# Nanobody variants against a bacterial CBS domain protein

The target was a CBS domain containing protein from Alphaproteobacteria. Its site was a patch of helices, strands and connecting loops, mixing charged and hydrophobic side chains.

Target sequence: MTPFIAKLIERGCVTVNADSALETVVDMLVKWGIGTVVVADQNMQVLGILSERDIIRHLSKGKTLEGMKAQDLMTAKVITVDQQVTSSELMHLMTKNRIRHVPITKDKKLVGIVSIGDVVKRMLEKYERETELIKQFINS

Starting nanobody: QLQLVESGGGLVQAGGSMRLSCAASRNIEVMQVGWHRQAPGKQRELVAKIINKNRHYADSVKGRFTISRDNTKNTVYLQMNSLKVEDTAVYYCAANKIKSDNYYWGQGTQVTVSS

Structure prediction before any mutation:
């Protein structure tokens, strides 16, 4: 497990239950300042992923949130990765599948989430460190 | 703006139990809250952290310590069981918003584990 993945697992993620009301999901997105939640069961199994975009798309069809639950609108076929994943593998996976968030699992249980922004930040940090090491070598 | 006050520390025999409390001056429901500790001459280290329903523990305390919260009291707890002399440290409560590096720290509470 890389330090990058270890920090994301330490950060954790915000979850909702499958039977959570969509109004509750909206409140959580606003309160936590996040665009995506993971839908998980009581055993921390990933059931789905639900984003602001999903909710906006639903509302744009003239539908309401009343009586709807997270399981009704979530993406149920979720691509997940385990704790051994690298930032390069994540970038490839996210761009190939056109996804912005990927749940991280350990022993098939949800332990965190990684965003495309996390991956980009990590890759920029690797570039900056590599450049600094080359400068030190050249100047020594 | 946000104040954190730790309590519950003191002297305990090895093998014993102790519960630390961290009282917040305002609602911390949507914050990451954790416990860190610093033994004399050592670097401060993360012990446990809670965010939403997710809990994280350092390997050295996993299975012995439990972090929990009571939202009605704006309080986070650290239940420490099977205490070892190595657990002797000043324990600090810390809170931050998700994606923020700006931490709020308490003043710390001393935990001393005697053999």

Every structure here was predicted, and every binding outcome was computed from those models rather than measured.

At the start, binder V30 in CDR1 and I51 and N52 in CDR2 gathered around target W32. Binder K49 formed a salt bridge with target E10, while I98 in CDR3 lay against target R11 and I34. Each mutant was compared with the baseline, meaning the best design up to that point.

## 1. V30->Y + K99->E

V30->Y + K99->E gave a large predicted gain and became the baseline. Y30 kept valine's contacts with target K31 and W32. In CDR3, K99 had lacked a steady partner, and E99 only grazed the target around R11 and I34. The nanobody shifted, bringing its Q32 and K49 into hydrogen bonds with the target E10 backbone, while its N52 left target V14 and T15. Both the broader ring and the charge reversal may have helped, but this mutant could not separate them.

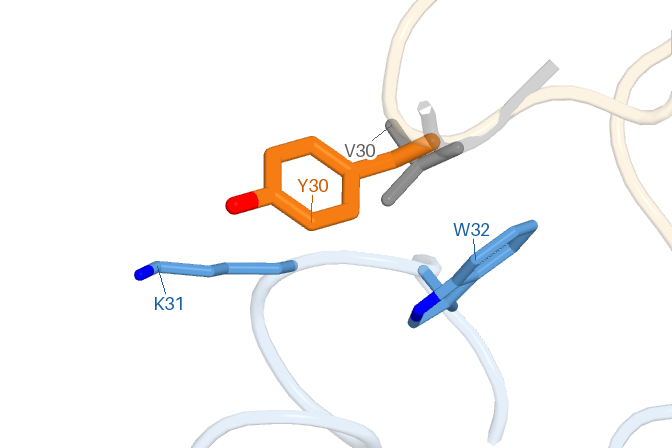
V30->Y beside target K31 and W32, with the old side chain gray, the new one orange and target residues blue. The close-ups each come from a single predicted structure, whose polar contacts are dashed; the discussion ignores those that don't recur across predictions.

## 2. Y103->R

With Y103->R, the nanobody was predicted to bind more tightly, and the edit was kept. The CDR3 tyrosine had hydrogen bonded to the backbone of target E10. Arginine preserved that bond and added a salt bridge to the same glutamate, which probably explains the gain. Binder E99 also settled against target I34.

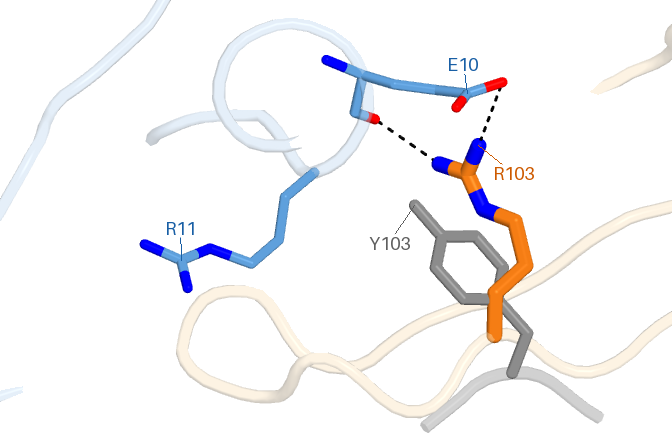
Y103->R with target E10 and R11.

## 3. E99->Y

E99->Y produced a large predicted loss and was dropped. Glutamate had touched target I34 and hydrogen bonded to the target G35 backbone. Tyrosine spread across target R11, C13, I34 and I113 and bonded to the V14 backbone. However, binder Q32 and N96 lost their bonds to the target R11 backbone, and binder N54 lost target T15. The bulky ring apparently gained contact at the expense of the surrounding polar network.

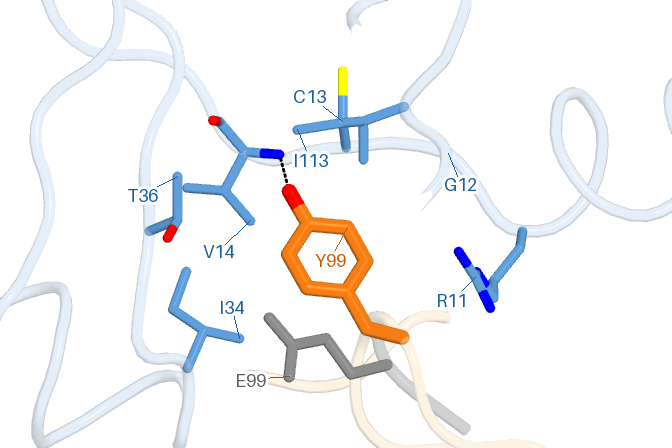
E99->Y among target residues including R11, C13, V14, I34 and I113.

## 4. N52->M + N96->D

By the model, N52->M + N96->D was far less likely to bind, so the baseline stood. N52 had rested on target W32, and methionine also reached target V14, T15 and M28. In CDR3, N96 had bonded to the target R11 backbone, whereas aspartate found no lasting partner. Aspartate lacks asparagine's side-chain hydrogen bond donor, a plausible cost, although neither edit was tested alone.

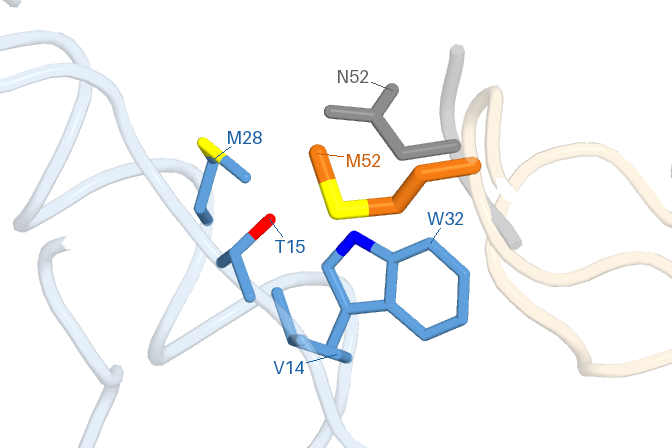
N52->M with target V14, T15, M28 and W32.

## 5. Y30->F

Y30->F was predicted to be tolerated, with essentially no change, and tyrosine stayed. Phenylalanine lay against target K31 and W32 just as tyrosine had, suggesting that the hydroxyl contributed little.

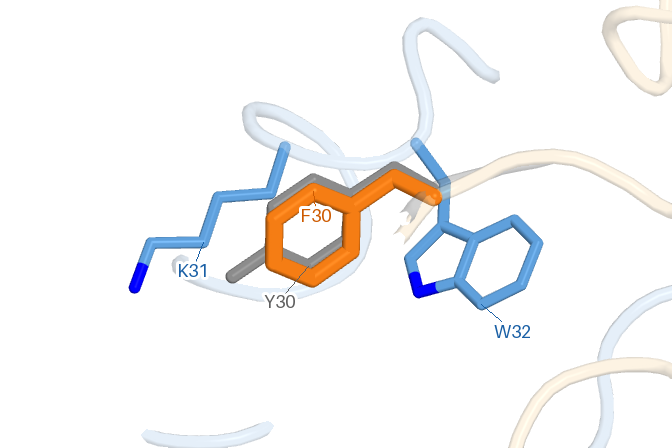
Y30->F next to target K31 and W32.

## 6. Q32->V

The Q32->V mutant was predicted to bind more weakly and was set aside. This CDR1 glutamine had hydrogen bonded to the backbone of target E10 and R11. Valine, whose side chain cannot make such bonds, only brushed target R11 and W32. Binder N96 lost its bond to target R11 too, so this stretch of backbone seemed to need polar partners.

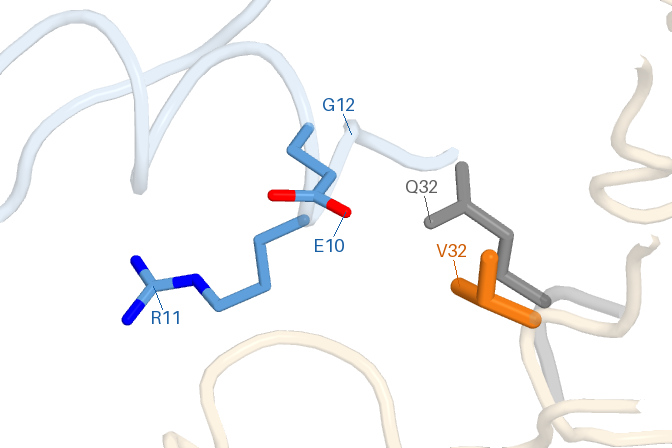
Q32->V with target E10, R11 and G12.

## 7. N52->V + E99->N

N52->V + E99->N was predicted to be severely damaging and was not kept. V52 retained target W32 and added V14. N99 made only glancing contact with target R11 and I34, giving up glutamate's bond to the target G35 backbone. Binder N96 and I98 also lost contacts. A loosened CDR3 is a reasonable reading, but the CDR2 edit may share the blame.

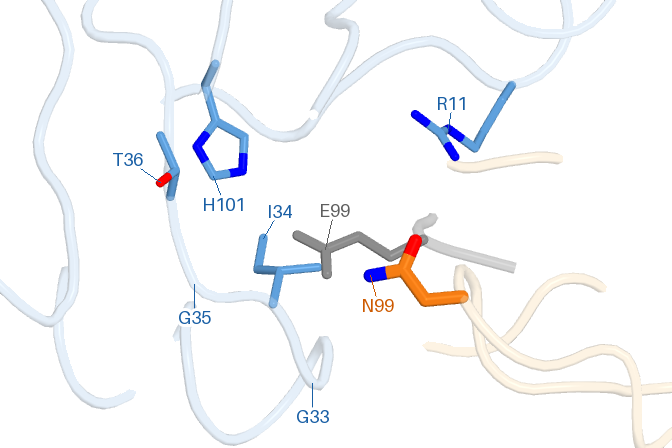
E99->N near target R11, G33, I34, G35, T36 and H101.

## 8. I51->V

Predicted binding was about unchanged by I51->V, and the baseline kept isoleucine. I51 had covered target G12, C13 and W32, while valine met V14 and W32. Binder I98 picked up target C13, perhaps compensating, although binder Q32 lost its bond to target R11. Either branched hydrophobic residue appeared adequate.

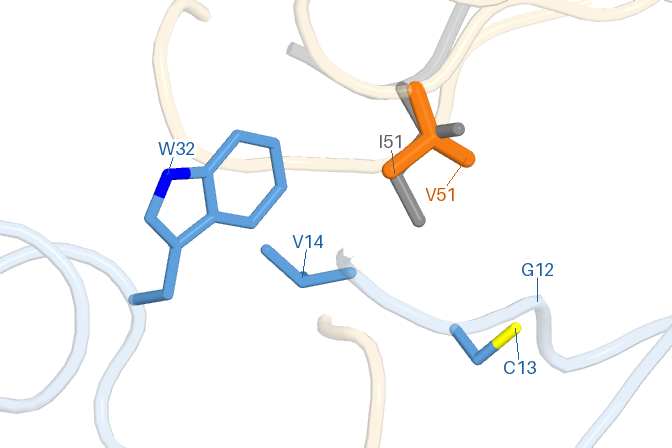
I51->V with target G12, C13, V14 and W32.

## 9. I98->V

I98->V was predicted to be advantageous and joined the baseline. Isoleucine had contacted target G12, V14, W32 and I34, of which valine retained only V14 and W32. The contacts alone do not explain the gain, though a smaller side chain may have let CDR3 sit more comfortably.

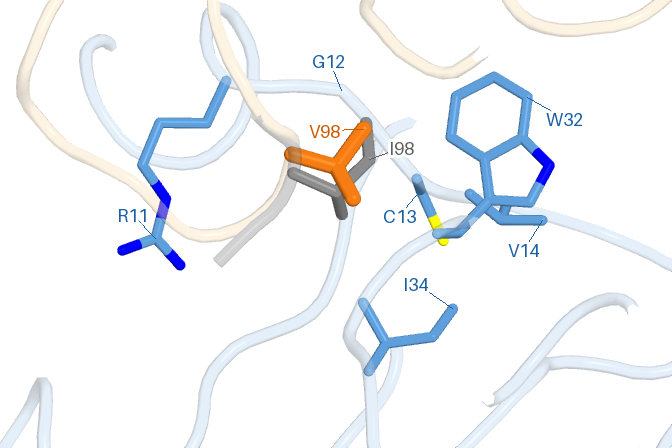
I98->V among target R11, G12, C13, V14, W32 and I34.

## 10. V98->I + E99->K

A large predicted loss followed V98->I + E99->K, leaving the baseline in place. I98 lay on target R11 and I34 instead of V14 and W32. K99 still touched target I34 but lacked the backbone hydrogen bond E99 had made to target R11. Binder K49 gained a salt bridge with target E10, while binder Q32 and N54 lost bonds to target E10 and T15, respectively. Either reversion could have contributed.

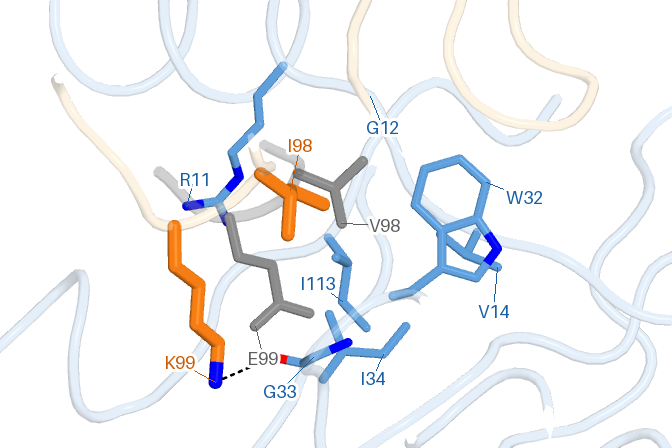
V98->I + E99->K with target residues including R11, V14, W32 and I34.

## 11. Y30->L

Y30->L made the nanobody less likely to bind, by the model, and was discarded. Leucine still met target K31 and W32, but binder Q32 lost its bond to target R11 and binder I51 slipped off target V14. Since phenylalanine had been tolerated, a flat aromatic face probably mattered more than hydrophobicity alone.

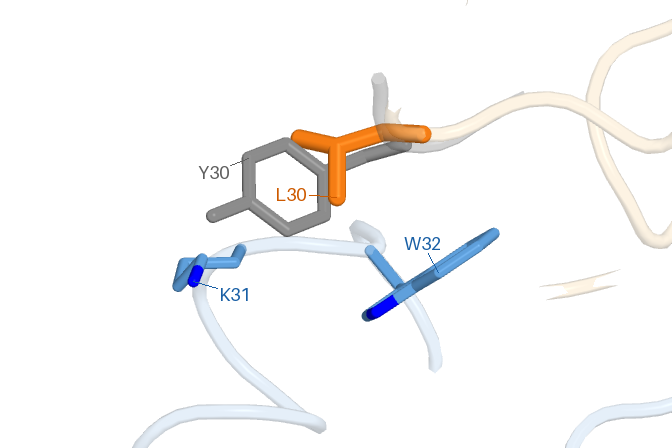
Y30->L beside target K31 and W32.

## 12. Y30->S

Y30->S brought a predicted loss, so tyrosine remained. Serine kept contact with target K31 and W32 and added a hydrogen bond to the K31 backbone, while binder E29 formed a salt bridge with that lysine. These polar additions apparently could not replace the ring, perhaps because water competes for such bonds.

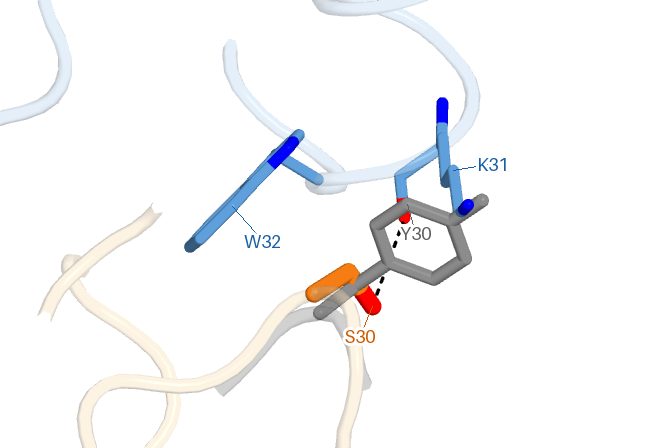
Y30->S with target K31 and W32.

## 13. E99->K + R103->Y

E99->K + R103->Y was predicted to bind more weakly and was not carried forward. K99 only skimmed target G33 and I34, without E99's bond to target R11. Y103 kept none of arginine's hold on target E10. The nanobody shifted, with its N52 regaining target V14 and T15 as its Q32 lost the target E10 and R11 backbone.

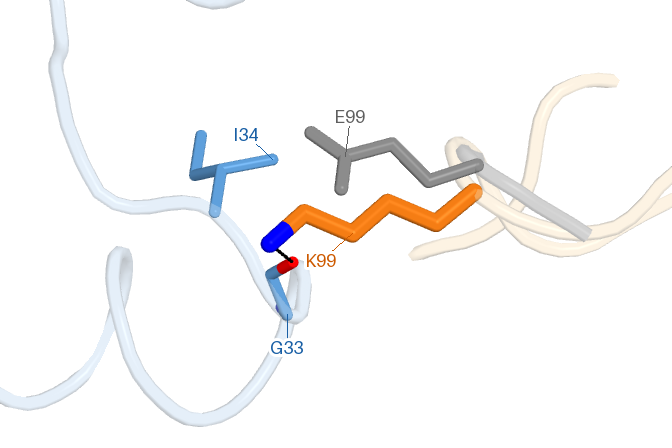
E99->K near target G33 and I34, with the old binder laid onto the new pose.

## 14. E99->K

On its own, E99->K caused a large predicted loss, and glutamate stayed. Lysine traded the bond to target R11 and firm contact with I34 for a light touch on target G33 and I34. The pose moved, and binder Q32, N54 and N96 lost hydrogen bonds. Together with the tyrosine and asparagine mutants, this suggested that an acidic side chain suited the neighborhood of positively charged target R11. The contacts do not clearly explain why the loss was milder when paired with R103->Y.

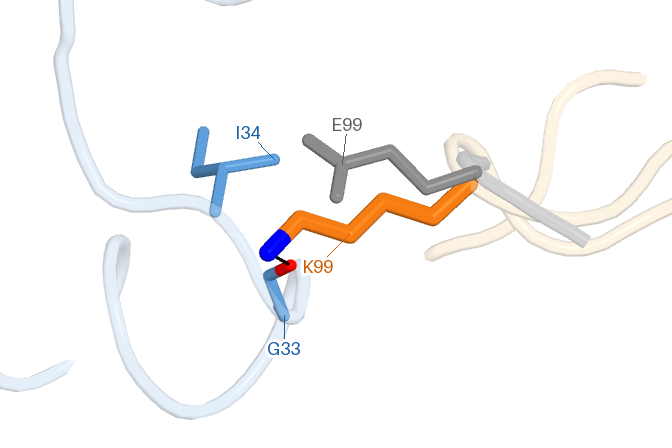
E99->K beside target G33 and I34, with the old binder superimposed on the new pose.

## 15. Q32->R + D101->Y

Q32->R + D101->Y was predicted to be damaging and was left out. R32 kept the backbone bond to target E10 and added a salt bridge there, but lost target R11. In CDR3, D101 had formed salt bridges with target R11 and K121, whereas tyrosine leaned on target L8 and hydrogen bonded to D118. Weaker engagement of target R11 may have outweighed the new contacts, with both edits implicated.

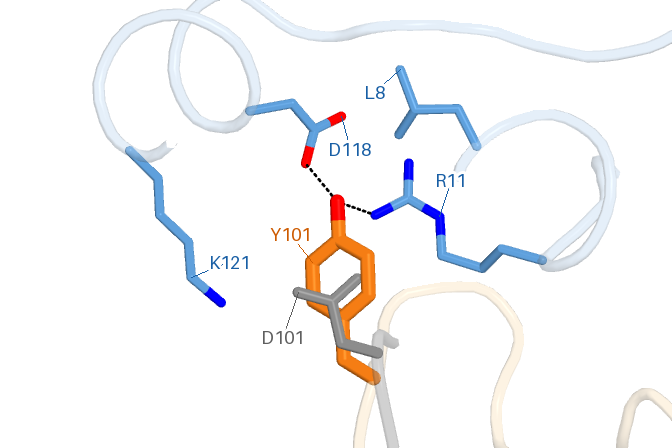
D101->Y with target L8, R11, D118 and K121.

## 16. K97->W

After K97->W, the nanobody was predicted to bind much more weakly, and lysine was retained. This CDR3 lysine had only grazed target R11, K31 and W32, and tryptophan grazed just R11. Binder Q32 lost its bond to the target R11 backbone. Such small changes hardly explain the outcome, although the bulky indole may have disturbed the loop.

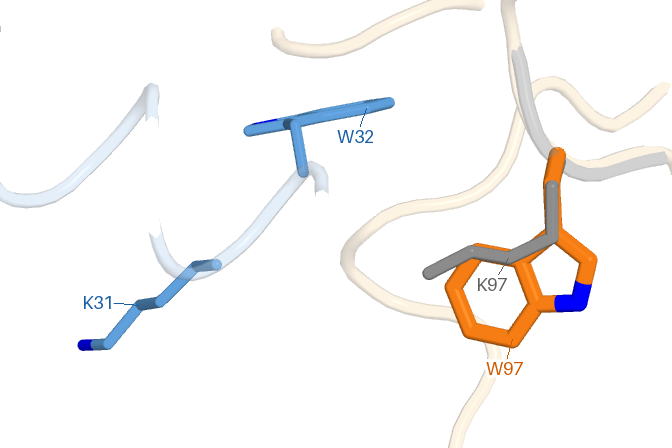
K97->W near target K31 and W32.

## 17. N96->H + V98->N

N96->H + V98->N was far less likely to bind, by the model, and was rejected. N96 had bonded to the target R11 backbone, and V98 had rested on target V14 and W32. The mutant could not be placed reliably, so its contacts are unknown. Altering a hydrogen bonding residue while making a hydrophobic one polar plausibly undermined CDR3.

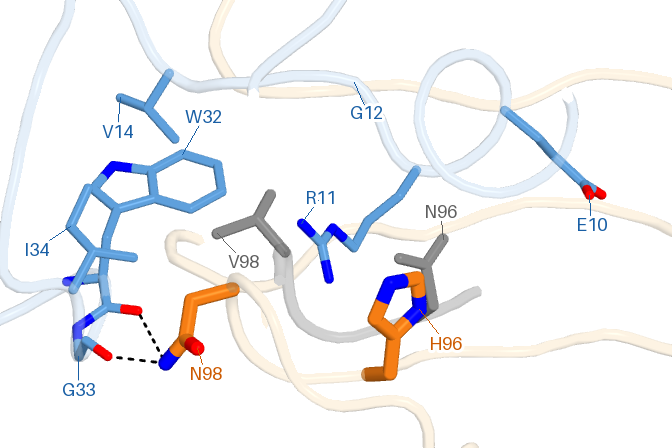
N96->H + V98->N with target residues including R11, V14, W32 and I34.

## What this target wants from a binder

The best design was mutant 9, carrying V30->Y + I98->V + K99->E + Y103->R. It showed a large predicted gain over the start, with a confidently modelled interface.

Final nanobody: QLQLVESGGGLVQAGGSMRLSCAASRNIEYMQVGWHRQAPGKQRELVAKIINKNRHYADSVKGRFTISRDNTKNTVYLQMNSLKVEDTAVYYCAANKVESDNRYWGQGTQVTVSS

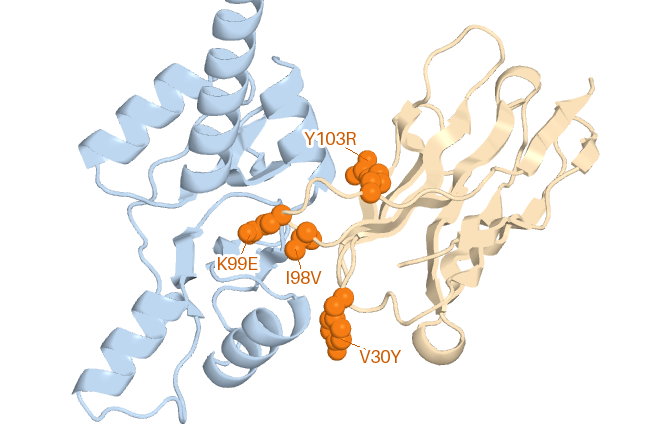
The whole final complex, with the target pale blue, the binder pale orange and side chains that differ from the start as orange spheres.

The predictions favored polar partners for target E10 and R11. Binder Q32 and N96 offered amides to that backbone, R103 paired with target E10, and D101 paired with target R11 and K121. Glutamate was strongly preferred at binder position 99, against target I34.

Around target W32, the predictions favored an aromatic ring at binder position 30, isoleucine or valine at 51, and valine over isoleucine at 98. Binder N52 also rested on that tryptophan, and N54 bonded to target T15.

In the binder, the models argued against lysine or tyrosine at 99, leucine or serine at 30, valine at 32 and tryptophan at 97. Evidence for keeping N52, N96 and D101 came only from paired edits. Extra contacts generally brought no predicted benefit when they cost hydrogen bonds to the target E10 and R11 backbone.